# Reshaping a nanobody against a bacterial DUF3224 protein

The nanobody covers a surface built mostly of beta strands, where hydrophobic and aromatic side chains lie among charged and polar ones. This surface belongs to the target, a bacterial DUF3224 domain-containing protein.

Target sequence: MQRIIGEFTVELTPQQDEKAMGRMLLSKAYSGDLSGNSFGQMLSVRTDEPGSAGYVAMETVTGSLAGKNGTFSLQHSGIMSRGEQQLTIVVVPDSATGELTGLYGNMQIQNVDGKHFYDFEYAFAK

Starting nanobody: EVQLVESGGGVVQPGGSLRLSCAASGFTFSSYRMYWYRQAAGIERELIASITNSGSTAYVKSVKGRFTISRDNSENTMYLQMNSLRAEDTGLYYCATPKNSFFPFGQGNHWGQGTLVTVSS

Predicted starting complex, target first:
């Protein structure tokens, strides 16, 4: 497995089609050894308990990973329980195209005063 | 209470070396991923190096090959060995670890106070 770190920006655009569950379009720009843009969607539920919520998201990245061009998709699953967060972000199996064919891996992300960073661990099958 | 305390900063000439330390307490250090960030004057903090609890490392391009992140889980301490220092490496260096906080697209961090590195001729 290889690991890279870098930055991304994100924009969320609320959609008005659910009252009890938030749906947003997402748009990201990745910088560093992973560079490119992604588009996707996020669904979320907030609760009356502060610090308890859940979200899922799917995004497809178009760009370059360590000099290899193509696309791939990421699946997010996030749970916060009374301030404790569990977040997984993984490459959707067999989603990669082009030079990224066979990509698999997982991503950690950090928010530092509105600035976003990724820590991406990845490999290529066969 | 989580505490992170950086040390080892100072003034050094270009091409020189420094070793930074981050002493950690108030959490199970060996279970957490650790980070080094830096902040130059007038710029937001930037992630420069990462180390997992098992010792896997990653670096941004600007420091790769010059900086080495390491950890000693028995001493609850993380290190940054900085070699071949350049003027653009001047800044305040922070150690960090993820804290339990909910943000879409990222966790926040617990932070140390920072240690100043000045690279000047």
């Amino acid at each position: 497995m290889q690991r890279i770190i870098g930055e991304f920006t994100v924009e969320l655009t609320p959609q008005q089609d659910e009252k009890a569950m938030g749906r947003m379009l997402l748009s990201k720009a990745y910088s560093g050894d992973l560079s490119g843009n992604s588009f996707g969607q996020m669904l979320s539920v907030r609760t009356d308990e502060p610090g308890s919520a859940g979200y899922v998201a799917m995004e497809t990245v178009t760009g370059s990973l360590a000099g290899k061009n193509g696309t791939f998709s990421l699946q997010h699953s996030g749970i916060m329980s009374r301030g404790e967060q569990q977040l997984t972000i993984v490459v959707v199996p067999d989603s990669a195209t082009g030079e990224l064919t066979g990509l698999y891996g997982n991503m950690q992300i950090q928010n530092v005063d509105g600035k976003h960073f990724y820590d991406f661990e990845y490999a290529f099958a066969k | 209470e989580v505490q992170l305390v950086e040390s080892g900063g100072g003034v050094v000439q270009p091409g020189g070396s420094l070793r930074l330390s981050c002493a950690a307490s108030g959490f199970t250090f060996s279970s957490y991923r650790m980070y080094w960030y830096r902040q130059a004057a007038g710029i937001e903090r930037e992630l420069i190096a990462s180390i997992t609890n098992s010792g896997s490392t990653a670096y941004v391009k600007s420091v790769k090959g010059r900086f080495t992140i390491s950890r000693d889980n028995s001493e609850n301490t993380m290190y940054l060995q900085m070699n071949s220092l350049r003027a653009e490496d001047t800044g305040l260096y922070y150690c960090a670890t993820p804290k339990n906080s909910f943000f879409p697209f990222g966790q926040g961090n617990h932070w140390g106070q920072g240690t100043l590195v000045t690279v000047s001729s």

Residues are numbered sequentially along each chain, not by an antibody scheme. Every structure, and the effect of every replacement, is computed rather than measured.

At the start, the binder's CDR2 loop lies against target Arg3, Ile4 and Ile5, while its framework covers target Ile5, Val112 and Phe117. CDR1 approaches target Gln110 and Asp119, and CDR3 reaches from target Glu84 across to Val10 and Leu12. Each step alters the best design so far, called the incumbent, and is compared with it.

## Step 1: F103T + N109L

Is F103T + N109L predicted to make the better binder? Yes, it is.

In CDR3, Phe103 rests against target Asn111, whereas the smaller threonine only brushes that residue and target Gln85. Binder position 109 goes from grazing target Gln110 and Val112 to settling against Gln110, which also gains a hydrogen bond from binder Tyr35. Leucine may suit the nonpolar stem of that glutamine, though neither replacement can be credited alone. Both are carried forward.

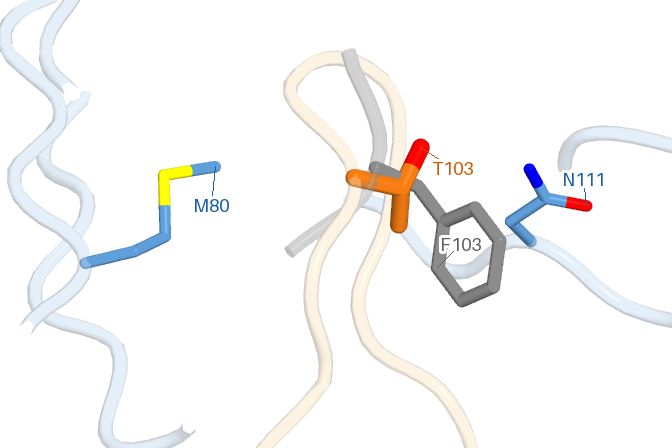
F103T beside target Met80 and Asn111, with the old side chain in gray, the new one in orange and target residues in blue. Each close-up shows one of several predicted models, with close polar atoms joined by dashes; the text goes by what most predictions agree on, which may be fewer bonds.

## Step 2: F105Y + G108E

Is F105Y + G108E neutral for binding? No, it is predicted to be beneficial.

Binder Phe105 sits among target Val10, Leu12, Leu26 and Met42. Tyrosine keeps Val10, Leu12 and a backbone hydrogen bond to target His116, but trades Leu26 and Met42 for packing against Asn111 and His116, polar neighbors that may suit its hydroxyl.

Binder Glu108 hydrogen-bonds to target Asn111, which glycine hardly reached. Elsewhere, binder Ser101 gains a backbone hydrogen bond to target Gln85, and binder Phe102 meets target Gly78 and Ile79. Either replacement could supply the benefit, and both join the incumbent.

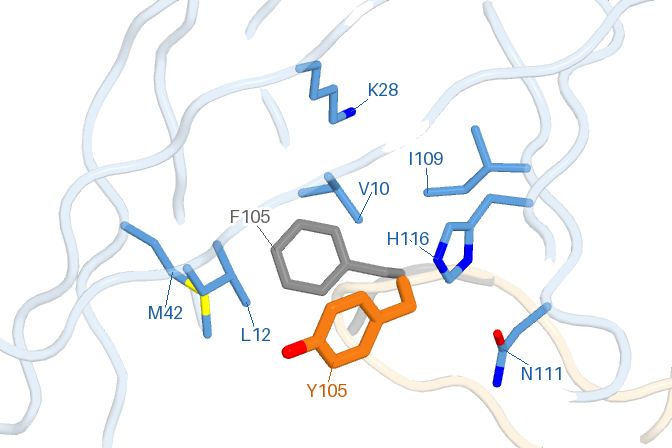
F105Y with target Val10, Leu12, Met42, Asn111 and His116.

## Step 3: G106S

Is it true that G106S binds more poorly than the incumbent? Yes, its predicted binding is far weaker.

Binder Gly106 lies lightly against target Ile109, Gln110 and Asn111. With serine, the nanobody cannot be placed reliably, so there are no new contacts to interpret. CDR3 may need glycine's small size or its freedom to adopt unusual backbone angles. Glycine stays.

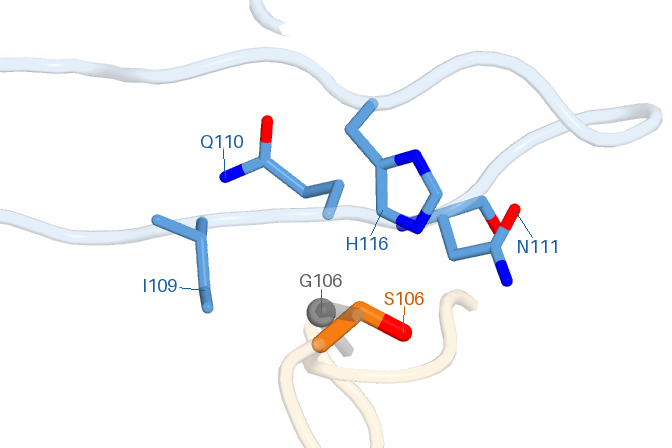
G106S with target Ile109, Gln110, Asn111 and His116.

## Step 4: F102G

Is the F102G variant expected to bind better? Yes, it is predicted to improve on the incumbent.

Binder Phe102 presses against target Tyr55, Gly78, Ile79, Met80, Gln85 and Leu87, while glycine merely skims Met80 and Gln85. The surrounding contacts shift, however. Binder Asn100 and Thr103 gain backbone hydrogen bonds to target Gln85, and binder Pro104 meets target Tyr55. The bonds from binder Ser101 to target Gln85 and from binder Glu108 to target Asn111 disappear.

Removing the ring plausibly lets CDR3 settle into a better fit, so a well-packed side chain need not be the best choice. F102G is carried forward.

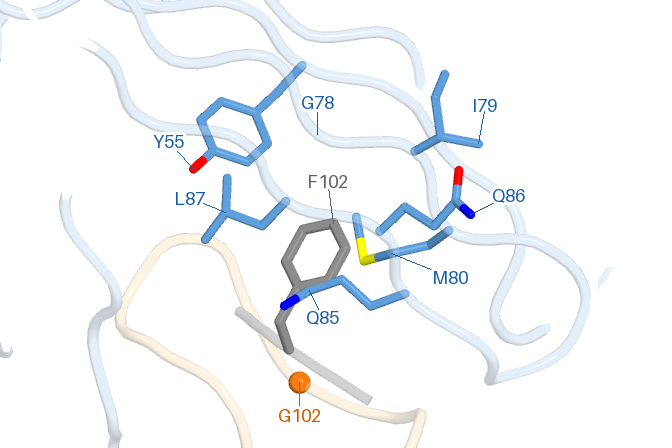
F102G with target Tyr55, Gly78, Ile79, Met80, Gln85 and Leu87.

## Step 5: Y105V + Q107W

Is Y105V + Q107W a neutral change? No, it is computed to be detrimental.

Valine at binder position 105 retains target Val10 and His116 but loses Leu12 and Asn111. Binder Trp107 preserves glutamine's backbone pairing with target Ile109 and Asn111, and adds packing against Gln85, Gln86 and Leu87. The added surface may fail to repay the loss of tyrosine's reach, or tryptophan may itself fit awkwardly. Neither is kept.

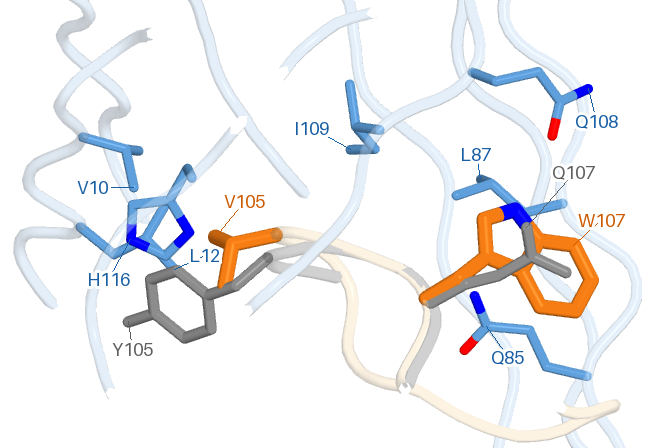
Y105V + Q107W with target Val10, Leu12, Gln85, Leu87, Ile109 and His116.

## Step 6: T52W + P104N

Does T52W + P104N weaken binding? Yes, the variant is predicted to be worse.

In CDR2, Thr52 leans on target Arg3. Tryptophan keeps that contact, extends to target Gln108, Asp119 and Glu121, and hydrogen-bonds to Asp119. In CDR3, replacing Pro104 gives up target Met42 and Tyr55 for faint contact with Gln85 and Ile109, and binder Asn100 loses its packing against target Glu84. Losing proline's rigid, nonpolar ring may outweigh the gains, though the replacements are not separated. The incumbent stands.

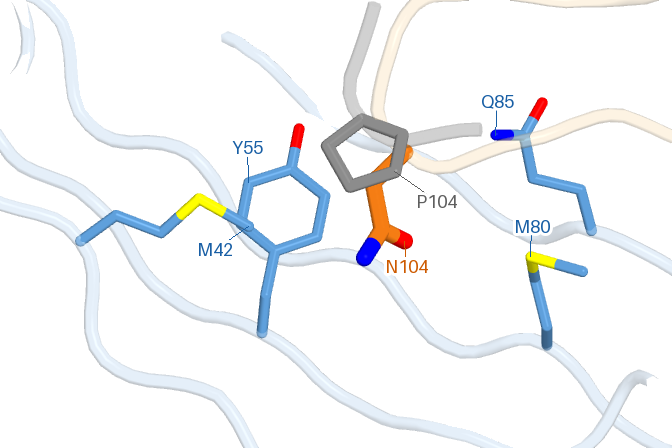
P104N with target Met42, Tyr55, Met80 and Gln85.

## Step 7: R33S + I51V

Is R33S + I51V predicted to give the better binder? No, predicted binding is comparable.

Arg33 in CDR1 lies against target Gln108, while serine finds no lasting contact. At binder position 51 in CDR2, isoleucine and valine alike only graze target Arg3. The arginine contact therefore seems dispensable, at least alongside I51V. The incumbent is retained.

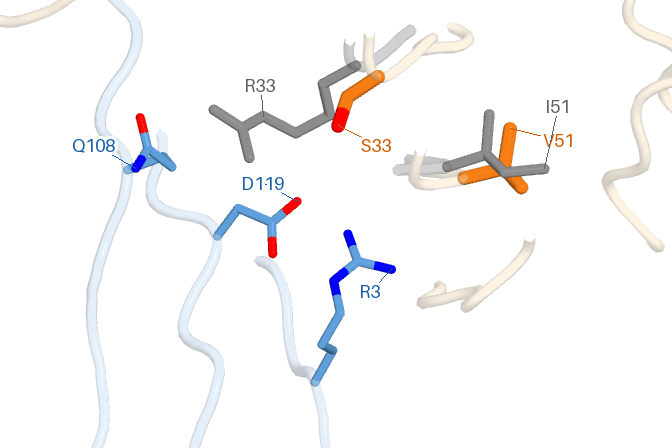
R33S + I51V with target Arg3, Gln108 and Asp119.

## Step 8: S56E + N100Y

Does S56E + N100Y leave binding unchanged? No, it is predicted to be strongly detrimental.

Binder Glu56 keeps serine's backbone hydrogen bond to target Arg3 but brings a negative charge near target Glu121. Binder Tyr100 retains asparagine's contacts with target Glu84 and Gln85 and adds a backbone bond to Glu84, while binder Pro104 picks up target Leu12. Charge repulsion is a plausible cause, although the bulky tyrosine could contribute. Both replacements are dropped.

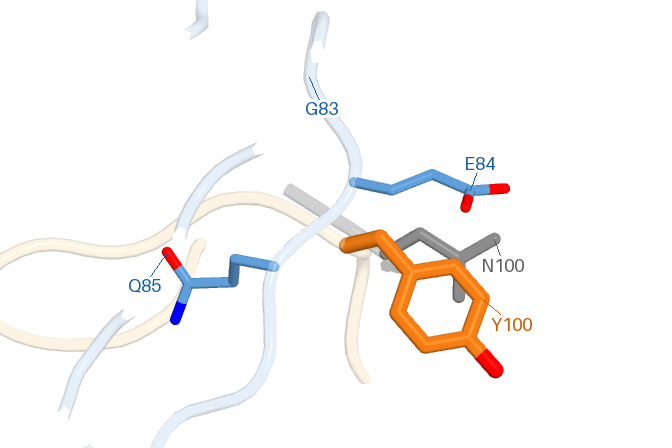
N100Y with target Gly83, Glu84 and Gln85.

## Step 9: G106Q

Is the G106Q variant a poorer binder than the incumbent? Yes, by a large predicted margin.

Where glycine made only light contact, binder Gln106 hydrogen-bonds to target Asn111 and makes a backbone bond to target Gln85. Binder Pro104 and Tyr105 also find new neighbors. But binder Asn100 loses its hold on target Glu84 and Gln85, and Tyr105 leaves target Val10. Together with G106S, this suggests that a side chain here disturbs the loop's fit, even when it makes bonds of its own. Glycine remains.

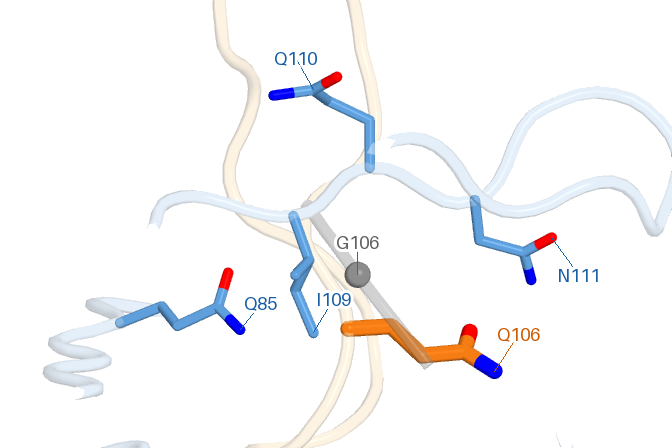
G106Q with target Gln85, Ile109, Gln110 and Asn111.

## Step 10: S50E

Is S50E expected to improve binding? No, it is predicted to be far worse.

Ser50 in CDR2 hydrogen-bonds to target Arg3 and Asp119, a small hydroxyl serving partners of opposite charge. The glutamate variant yields no trustworthy bound arrangement. Although glutamate could attract the arginine, it probably crowds the site and repels the aspartate. Serine is kept.

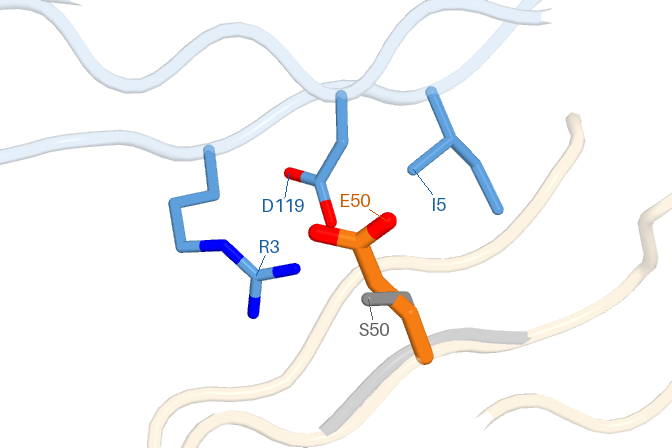
S50E laid onto the earlier design's pose, with target Arg3, Ile5 and Asp119.

## Step 11: R33L

Is R33L neutral as far as binding goes? No, the predicted loss is large.

Binder Arg33 rests on target Gln108, and with leucine the nanobody's placement becomes uncertain. Losing that contact is an insufficient explanation, since serine also loses it in step 7 without evident cost. A branched hydrophobic group may be ill suited to these polar surroundings, but the contacts do not settle the matter. The replacement is discarded.

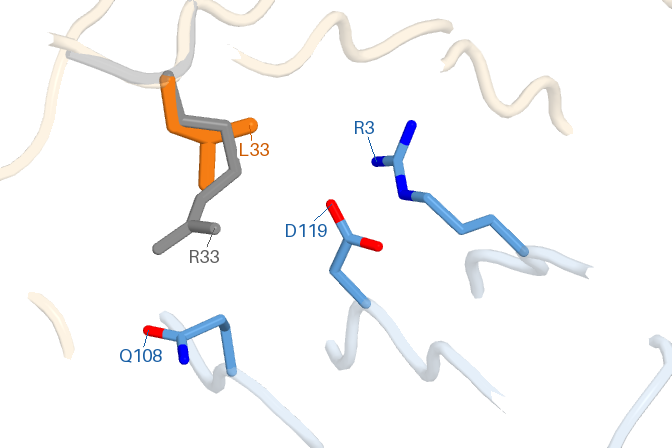
R33L laid onto the earlier design's pose, with target Arg3, Gln108 and Asp119.

## Step 12: N100T + L109Y

Is it true that N100T + L109Y weakens binding? Yes, the modelled binding is much poorer.

In the incumbent, binder Asn100 touches target Glu84 and pairs backbones with Gln85, while binder Leu109 covers target Gln110. No dependable complex emerges for the variant. Threonine's branching might strain the backbone pairing, or tyrosine might be too large for leucine's place. Neither is carried forward.

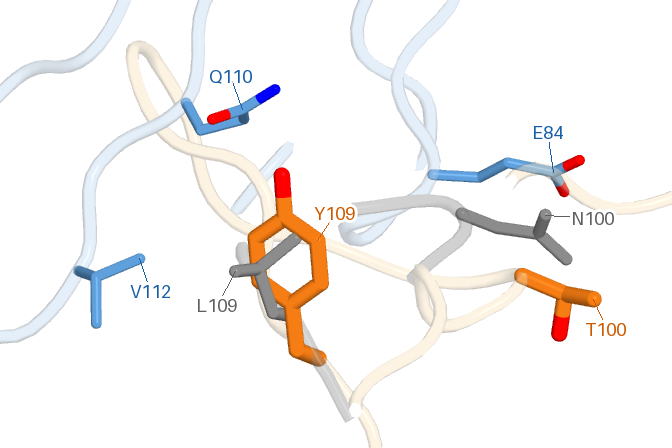
N100T + L109Y with target Glu84, Gln110 and Val112.

## Step 13: S101Y

Is the S101Y variant predicted to be the better binder? No, it is predicted to be worse.

Binder Ser101 skims target Gly83 and Gln85, whereas tyrosine lies firmly against Gly83. The backbone hydrogen bond from binder Thr103 to target Gln85 gives way to one from binder Gly102, and binder Glu108 regains its bond to target Asn111. The ring may nudge the loop into a less favorable shape, though these contacts do not clearly explain the decline. Serine stays.

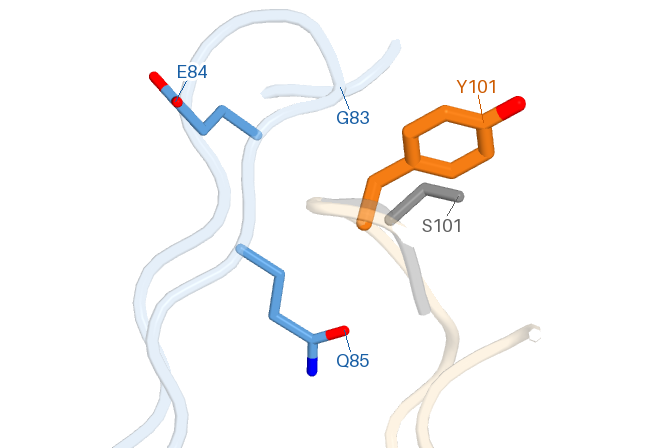
S101Y with target Gly83, Glu84 and Gln85.

## Step 14: R33A + S56G

Is R33A + S56G a neutral pair of replacements? No, it is computed to be highly detrimental.

Binder Ala33 loses arginine's contact with target Gln108, while binder Gly56 keeps the backbone bond to target Arg3. Binder Gly102 and Glu108 even gain hydrogen bonds, to target Gln85 and Asn111 respectively. The contacts do not account for so large a drop. Glycine may loosen CDR2, or binder position 33 may prefer a polar group. The incumbent is unchanged.

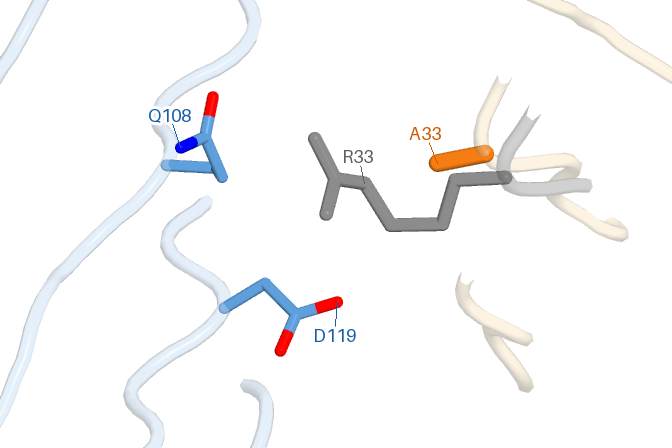
R33A with target Gln108 and Asp119.

## Step 15: R33N + G106S

Does the R33N + G106S variant bind more poorly than the incumbent? Yes, far more poorly in the prediction.

Binder Asn33 scarcely reaches arginine's partner, target Gln108. Binder Ser106 makes a backbone hydrogen bond to target Gln85 that glycine lacks. Its neighbor Tyr105 meets target Tyr55 but loses target Val10, Asn111 and the backbone bond to His116. Since G106S alone is strongly unfavorable in step 3, it is the likelier cause, though R33N may contribute. Neither is kept.

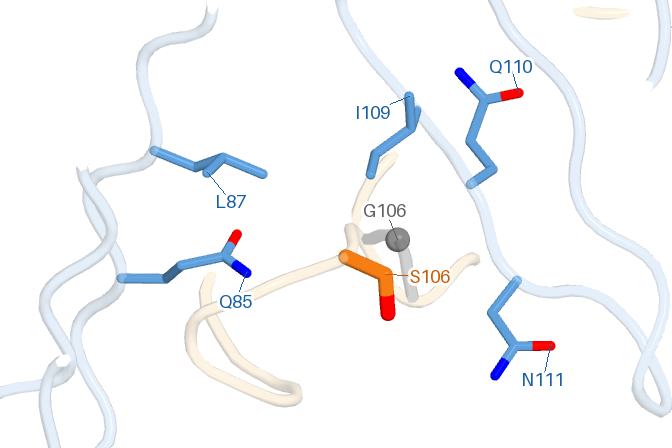
G106S with target Gln85, Leu87, Ile109, Gln110 and Asn111.

## What this target wants from a binder

The best design comes from step 4 and carries F102G + F103T + F105Y + G108E + N109L. It is predicted to bind far better than the starting nanobody, and its interface is modelled with confidence.

Final nanobody: EVQLVESGGGVVQPGGSLRLSCAASGFTFSSYRMYWYRQAAGIERELIASITNSGSTAYVKSVKGRFTISRDNSENTMYLQMNSLRAEDTGLYYCATPKNSGTPYGQELHWGQGTLVTVSS

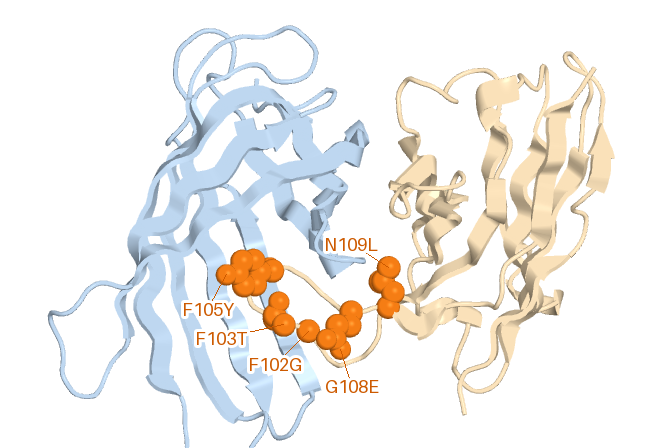
The final complex, with the target in pale blue, the binder in pale orange and side chains that differ from the start as orange spheres.

The predictions favor a CDR3 that brings its backbone close to the target. Binder Asn100 and Thr103 make backbone hydrogen bonds to target Gln85, and binder Gln107 pairs with target Ile109 and Asn111. Glycine is favored at binder positions 102 and 106, and serine over tyrosine at 101. Rings suit particular places: binder Pro104 against target Met42 and Tyr55, and binder Tyr105 against target Val10, Leu12, Asn111 and His116. Binder Leu109 and Tyr35 engage target Gln110. The side-chain preferences at binder positions 100, 103 to 105 and 107 to 109 rest on paired replacements and are less certain.

Around target Arg3 and Asp119, the predictions are consistent with small, uncharged hydroxyl residues in CDR2, most clearly Ser50 and more tentatively Thr52 and Ser56. Binder Tyr37, Leu47, Val60 and Trp111 provide hydrophobic cover for target Ile5, Val112 and Phe117, although no step varies them.

The predictions disfavor acidic side chains near target Asp119 and possibly Glu121, leucine at binder position 33, and added bulk that gains local contacts at the expense of the fit of CDR3.